# Designing a minibinder against a streptococcal GH25 family lysozyme

Target, a GH25 family lysozyme from Streptococcus (possibly a single domain): AKVFYNPASPYSPSYYWLDVEDKTMSNMNEGVENFRAKLASLGAKNIGIYVGVYFMEEHSIDTGKFTSVWIPSYGSDSGFLESSPKTDLDYDIHQYTSKGKIAGFDHDLDINVISPLKNKEETFRKLFLKP

Starting minibinder: MPDWTIILLGRKAREAKSDEELERYEERAREVAAEAAAEGYDAVVRPVVIAEPGEDVSPEGINRRHRRSPMLVIRRRR

Co-folded model of the target and the binder:
Amino acid sequence: AKVFYNPASPYSPSYYWLDVEDKTMSNMNEGVENFRAKLASLGAKNIGIYVGVYFMEEHSIDTGKFTSVWIPSYGSDSGFLESSPKTDLDYDIHQYTSKGKIAGFDHDLDINVISPLKNKEETFRKLFLKP
Amino acid sequence: MPDWTIILLGRKAREAKSDEELERYEERAREVAAEAAAEGYDAVVRPVVIAEPGEDVSPEGINRRHRRSPMLVIRRRR
Repeated sequence: AKVFYNPASPYSPSYYWLDVEDKTMSNMNEGVENFRAKLASLGAKNIGIYVGVYFMEEHSIDTGKFTSVWIPSYGSDSGFLESSPKTDLDYDIHQYTSKGKIAGFDHDLDINVISPLKNKEETFRKLFLKP
Repeated sequence: MPDWTIILLGRKAREAKSDEELERYEERAREVAAEAAAEGYDAVVRPVVIAEPGEDVSPEGINRRHRRSPMLVIRRRR
């Protein structure tokens, strides 16, 4: 598959993620879908959604047309993985803390794992090695 | 199967005020990946874009510096 690329921009991301954390429109589901559809019309194929389970349920966000789902769920936000998100949603990535400490950086980082229900190698290839 | 740890570097990358600052942050991420590789991990830095609903989705807008969010992806050693 061809990598989505605009000649006016040298950046070539492996994935476009829609960060859905706040109500910014009266009909959030429609707005989220309009954004996804516009990106797709411009040639993007790898379009994922970052959304919490509570927010998704509260606003009836339909994740089904996105190629990947990324769920923040931090527990006590201890810097360590505590538990998986409680959901039946088919997701690839769990962001488990905003307080990660990684040698080489002097600030907290968001740390994630691939869903325990997914083949890790296949998911890595899907998210990071395909355009 | 080895665990995969995905570190989102992008909050600070998106705060960069110049292309040079973003490039320096990405270079630091690649240095960390190289250090991990020297310790026996597989590590790679991959570019992604993170955008919010309602933002400018034109090709010029969506790839702007403040939406660029490199990810450091590390496979734990078996």

All structures and binding effects here are predicted by computation, not measured in experiments.

## Step 1

What does I7N/Y25Q do to binding? The binder's Ile7 rests against target Ile102 and Leu109, while its Tyr25 contacts Phe105 and hydrogen-bonds to His107.

Result: The pair is predicted to weaken binding, so the parent, the best design so far, stays. Asn7 keeps only Ile102, and Gln25 merely grazes Phe105. These smaller, polar side chains probably cover the hydrophobic patch less well.

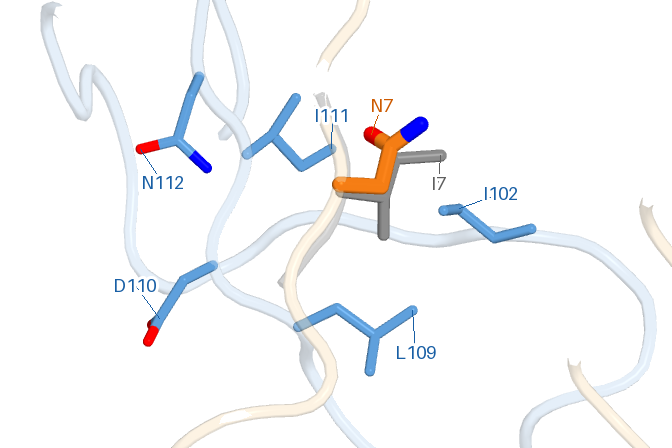
I7N near target Ile102 and Leu109, with the old side chain gray, the new one orange and target residues blue. In every panel, a dashed line is a polar contact in that particular model; only those that persist from model to model count as bonds in the text.

## Step 2

How does R11F/R68T fare? Binder Arg11 has no stable partner, and Arg68 lies against target Tyr11.

Result: Predicted binding weakens, and the parent stays. Neither new residue holds a contact, and binder Val48 and Val49 also lose Tyr11, suggesting a looser grip on that target loop.

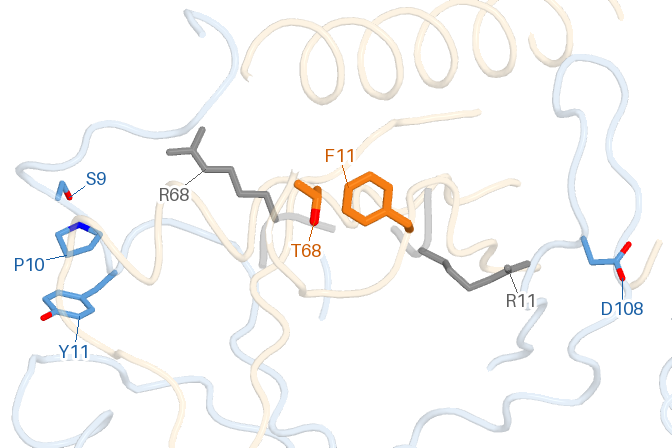
R11F/R68T with target Tyr11 and Asp108.

## Step 3

What happens with L9F? Leu9, in the binder's first helix, touches target Phe105 and Leu109.

Result: Predicted binding is essentially unchanged, and Leu9 stays. The phenylalanine reaches the same partners, apparently fitting without adding much.

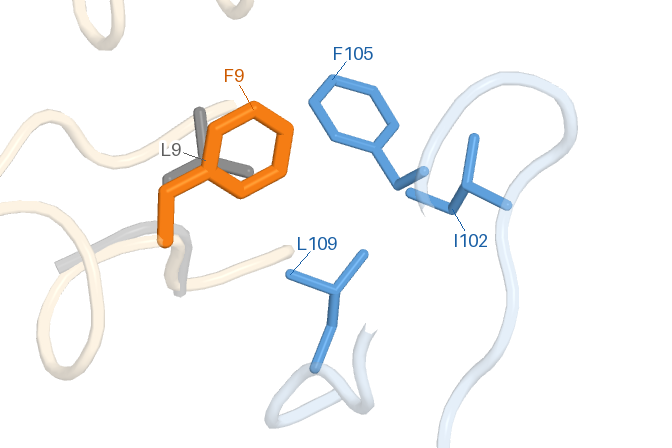
L9F beside target Phe105 and Leu109.

## Step 4

What is the effect of P53A/I62W? Binder Pro53, in a loop, meets target Leu18 and Met25, while Ile62 meets Tyr16 and Leu39.

Result: The pair makes no real difference to predicted binding and is dropped. Ala53 trades proline's packing for backbone hydrogen bonds to target Asp19 and Thr24, and Trp62 additionally reaches Phe35. Gains and losses may cancel.

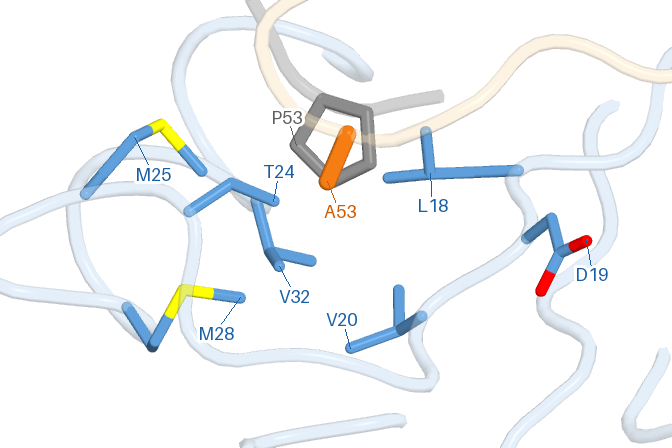
P53A near target Leu18, Asp19, Thr24 and Met25.

## Step 5

How does L8N/N63E affect binding? Leu8, on the binder's first strand, touches target Trp70 and pairs backbones with Asp110. Binder Asn63 hydrogen-bonds to target Tyr16.

Result: This combination is predicted to strengthen binding and becomes the parent. Asn8 keeps leucine's contacts, Glu63 has no lasting partner, and binder Arg11 gains a hydrogen bond to the target's Ser98 backbone. An amide may suit the charged Asp110 better than leucine does, but neither substitution is tested alone.

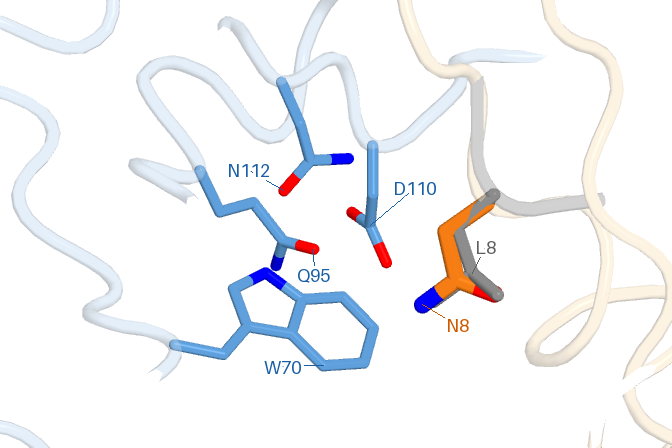
L8N near target Trp70 and Asp110.

## Step 6

What comes of R46I/V49I? Binder Arg46 lies against target Phe128 and hydrogen-bonds to its backbone. Val49 touches target Pro13 and Tyr16 and pairs backbones with Tyr15 and Trp17.

Result: Predicted binding stays level, so the parent is kept. Ile49 preserves valine's contacts. Ile46 loses the hydrogen bond but adds packing with target Phe124, which may compensate.

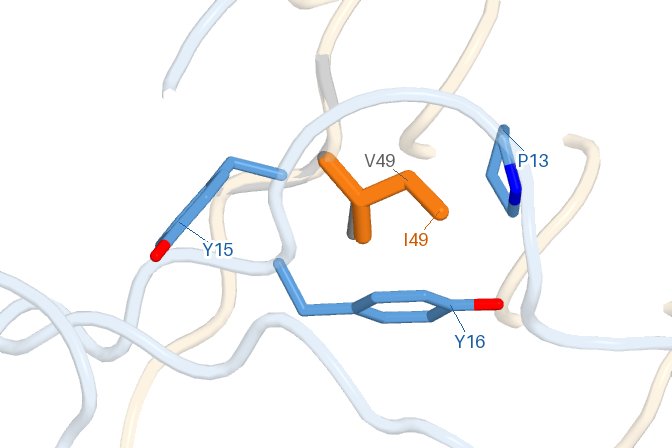
V49I beside target Pro13, Tyr15 and Tyr16.

## Step 7

What does V32A/V48A do? Binder Val32 sits against target Gly104 and Phe105, and Val48 against Tyr15, Trp17 and Phe128.

Result: The pair is predicted to weaken binding sharply and is discarded. Ala32 retains only Phe105, and Ala48 hardly reaches Tyr15 and Trp17. Trimming the valines probably leaves gaps against aromatic rings, though their separate costs are unknown.

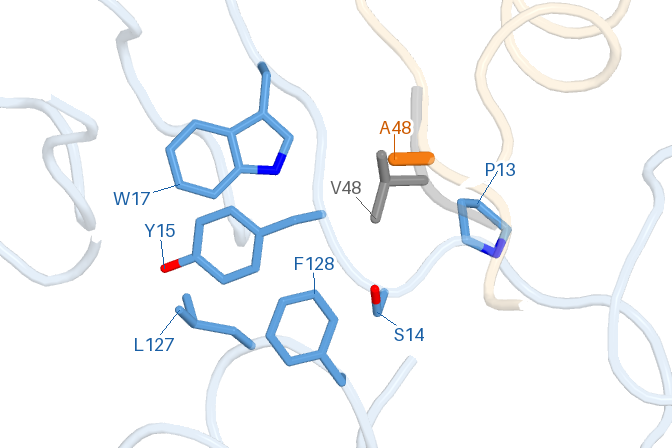
V48A among target Tyr15, Trp17 and Phe128.

## Step 8

How does L9Y fare? In this parent, binder Leu9 contacts only target Phe105.

Result: Tyrosine is predicted to weaken binding, and Leu9 remains. The ring adds contact with target Leu109, but binder Tyr25 loses its hydrogen bond to His107. That also happened with the neutral L9F on an earlier parent, so the difference may lie in placing a hydroxyl in hydrophobic surroundings.

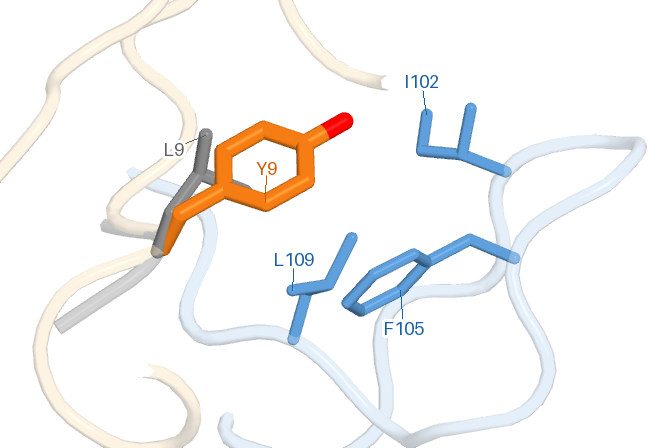
L9Y near target Ile102, Phe105 and Leu109.

## Step 9

What follows from E35R/E55S? Binder Glu35 has no consistent target contact, and Glu55 only brushes target Phe35.

Result: Predicted binding strengthens, and both substitutions are carried forward. Neither gains a stable contact here, while binder Pro53 moves from target Leu18 and Met25 to Val20 and Phe35. The contacts offer no clear explanation, although shedding negative charge might help near the target's aspartates.

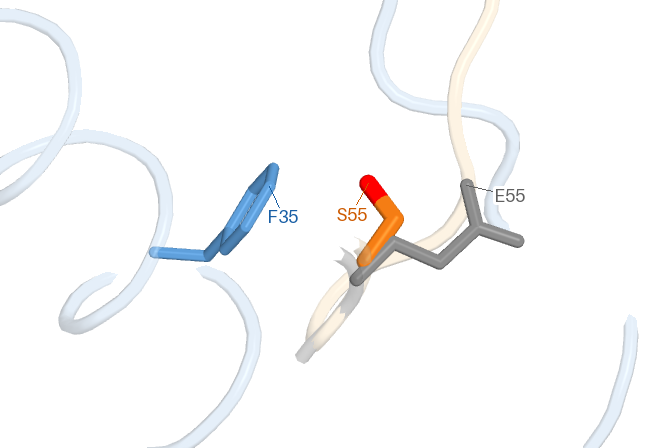
E55S beside target Phe35.

## Step 10

What does K12D do? Lys12, in the binder's first helix, leans on target His107.

Result: The substitution is predicted to weaken binding, so the parent stands. Asp12 hydrogen-bonds to His107, but the binder shifts, losing the bond from its Tyr25 to His107 and the salt bridge from its Arg11 to Asp110. The new bond seems to cost more than it brings.

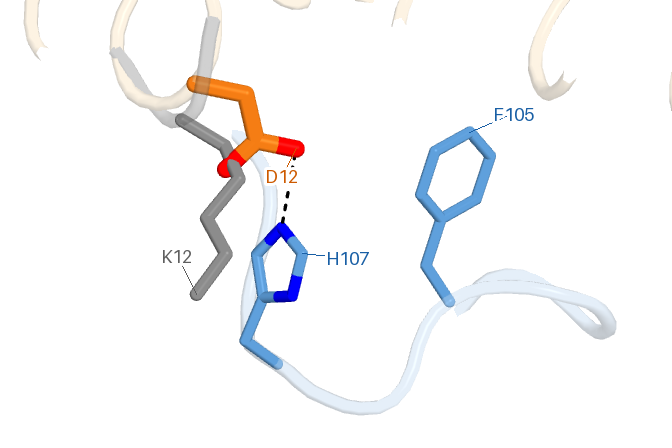
K12D near target Phe105 and His107.

## Step 11

How does P53A/V57A affect binding? Binder Pro53 contacts target Val20 and Phe35. Val57 contacts Phe35, Leu39 and Leu42, and its backbone hydrogen-bonds to Tyr11.

Result: Weaker binding is predicted, and the pair is dropped. Ala53 touches target Leu18 and Phe35 and hydrogen-bonds to Thr24, while Ala57 keeps only Phe35. Because P53A was part of a neutral pair in step 4, V57A is the likelier cause, though unproven.

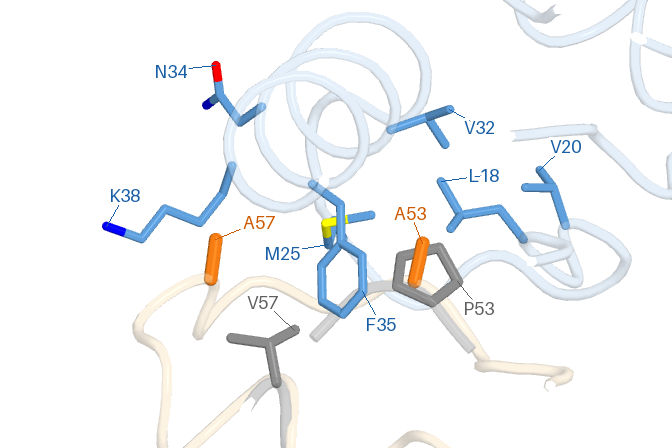
P53A/V57A near target Leu18, Val20 and Phe35.

## Step 12

What happens with R28A? Arg28, in the binder's second helix, lies against target Phe105 and hydrogen-bonds to the Gly104 backbone.

Result: This substitution alone is predicted to weaken binding greatly, and Arg28 stays. Alanine still touches Phe105 but cannot make the hydrogen bond, and bonds from binder Arg11 and Tyr25 also disappear. The arginine probably anchors this target loop.

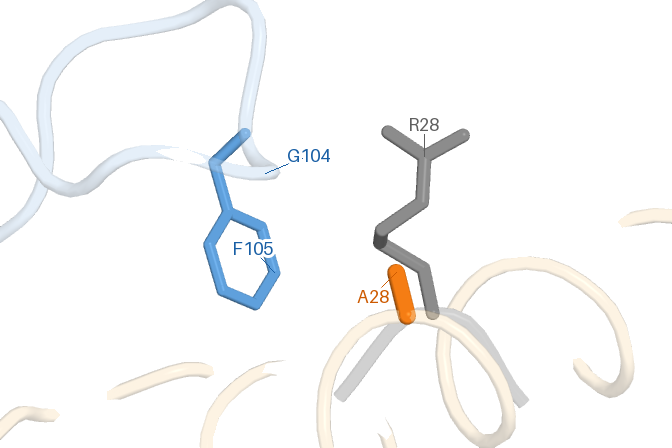
R28A beside target Gly104 and Phe105.

## Step 13

What is the effect of I6D/V49T? Binder Ile6 pairs backbones with target Asn112 and contacts Ile114 and Phe128. Val49 pairs with target Tyr15 and Trp17 and touches Pro13 and Tyr16.

Result: Predicted binding weakens steeply, and the parent is retained. The binder shifts, and Asp6 loses its strand pairing and hydrophobic contacts, while Thr49 loses only Pro13. A charge in the nonpolar site at position 6 is plausibly the larger problem.

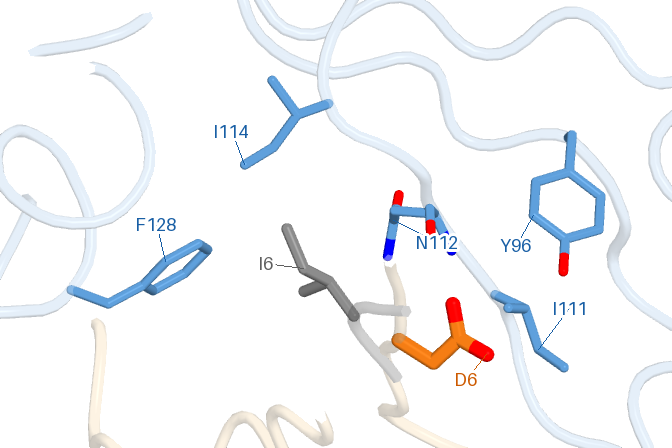
I6D near target Asn112, Ile114 and Phe128.

## Step 14

How does R11Y/M71K fare? Binder Arg11 now forms a salt bridge with target Asp110 and hydrogen-bonds to the Ser98 and Asp108 backbones. Met71 rests against target Trp70 and Phe128.

Result: The pair is predicted to weaken binding severely and is set aside. The tyrosine touches only target His107, and Lys71 finds no steady partner. Either the lost polar network or the lost aromatic packing could be responsible.

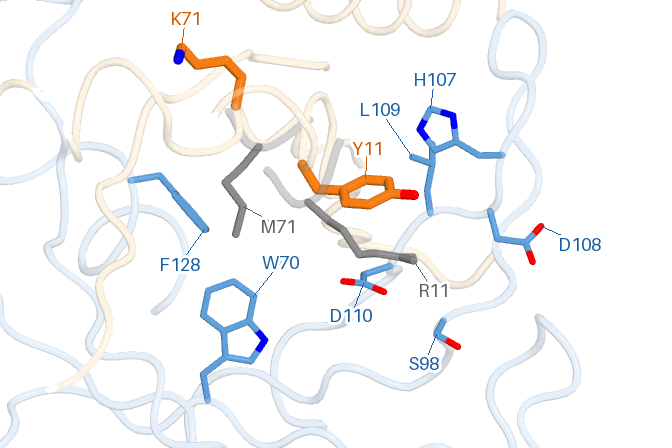
R11Y/M71K with target Trp70, Ser98, Asp108, Asp110 and Phe128.

## Step 15

What does W4Y do? Trp4, on the binder's first strand, contacts target Ile114, Lys120, Glu121 and Phe124.

Result: Tyrosine is predicted to strengthen binding and enters the parent. It keeps those contacts and adds a hydrogen bond to Glu121. A ring tipped with a hydroxyl appears well matched to this partly nonpolar, partly charged site.

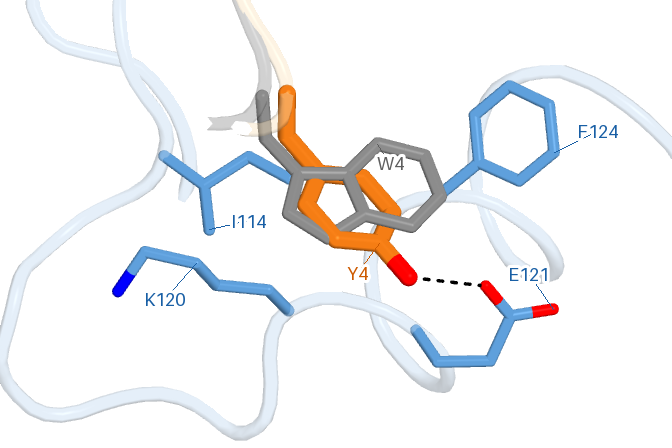
W4Y among target Ile114, Lys120, Glu121 and Phe124.

## Step 16

What comes of R46E? Binder Arg46 contacts target Phe128 and hydrogen-bonds to its backbone.

Result: The charge reversal is predicted to weaken binding, so Arg46 stays. Glutamate still touches Phe128 but cannot donate the hydrogen bond. Isoleucine also lacked that bond in the neutral step 6, so glutamate may suffer from its negative charge or from offering no extra packing.

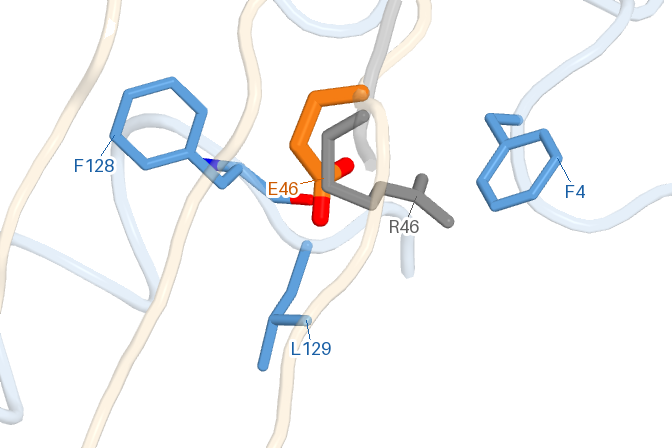
R46E near target Phe128 and Leu129.

## Step 17

How does K12I affect binding? Binder Lys12 rests against target His107.

Result: Predicted binding weakens, and the parent is kept. Ile12 touches both His107 and Leu109, but binder Tyr25 loses its packing on His107. As with aspartate, the replacement may disturb Tyr25, or lysine's positive charge may matter.

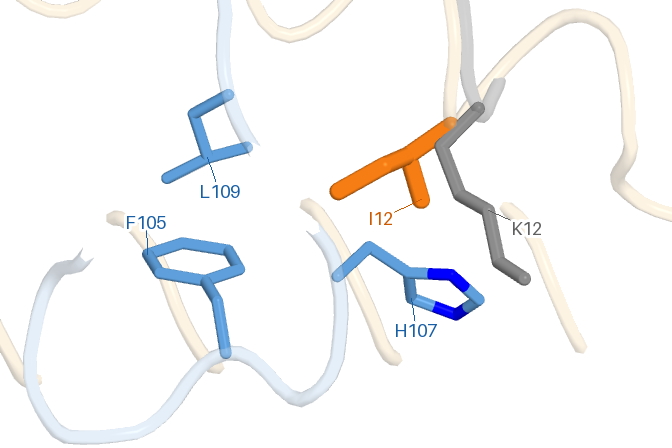
K12I near target Phe105, His107 and Leu109.

## The final design

The best design comes from step 15 and carries W4Y/L8N/E35R/E55S/N63E. It is predicted to bind far more strongly than the starting minibinder, with a confidently modelled interface in which binder Arg35 also hydrogen-bonds to the target's Ala103 backbone.

Final sequence: MPDYTIINLGRKAREAKSDEELERYEERAREVAARAAAEGYDAVVRPVVIAEPGSDVSPEGIERRHRRSPMLVIRRRR

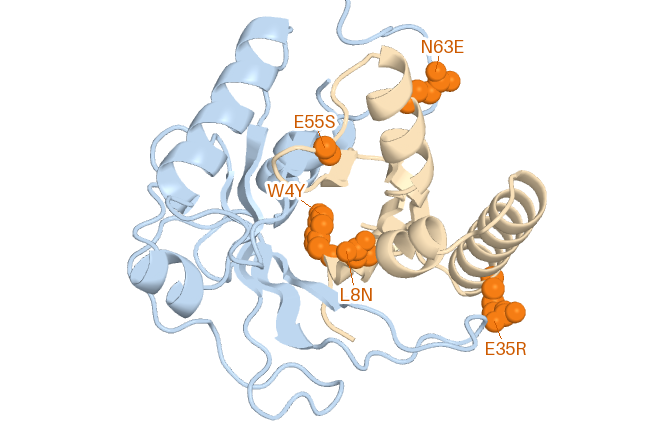
The final complex, with the target pale blue, the binder pale orange and side chains that differ from the start as orange spheres.

## What this target wants

The predictions favor a binder that pairs backbones with two stretches of the target: binder positions 6 and 8 with Asn112 and Asp110, and positions 49 and 51 with Tyr15, Trp17 and Asp19.

Around these, they favor hydrophobic side chains. Binder Ile6, Val48 and Met71 gather at target Phe128, Ile7 covers Ile102 and Leu109, Val32 meets Phe105, and Val57 meets Phe35. Most of this evidence comes from paired substitutions, so individual contributions remain uncertain.

Single substitutions give firmer support to binder Arg28 at target Gly104 and Phe105, Lys12 at His107, and Tyr4 at Glu121. Binder Arg11 at Asp110 and Tyr25 at His107 also appear worth keeping.

The predictions disfavor shrinking the hydrophobic side chains or making them polar or charged, placing acidic residues at binder positions 12 or 46, and putting tyrosine at position 9. An added contact is no guarantee of better predicted binding, especially when neighboring interactions are lost.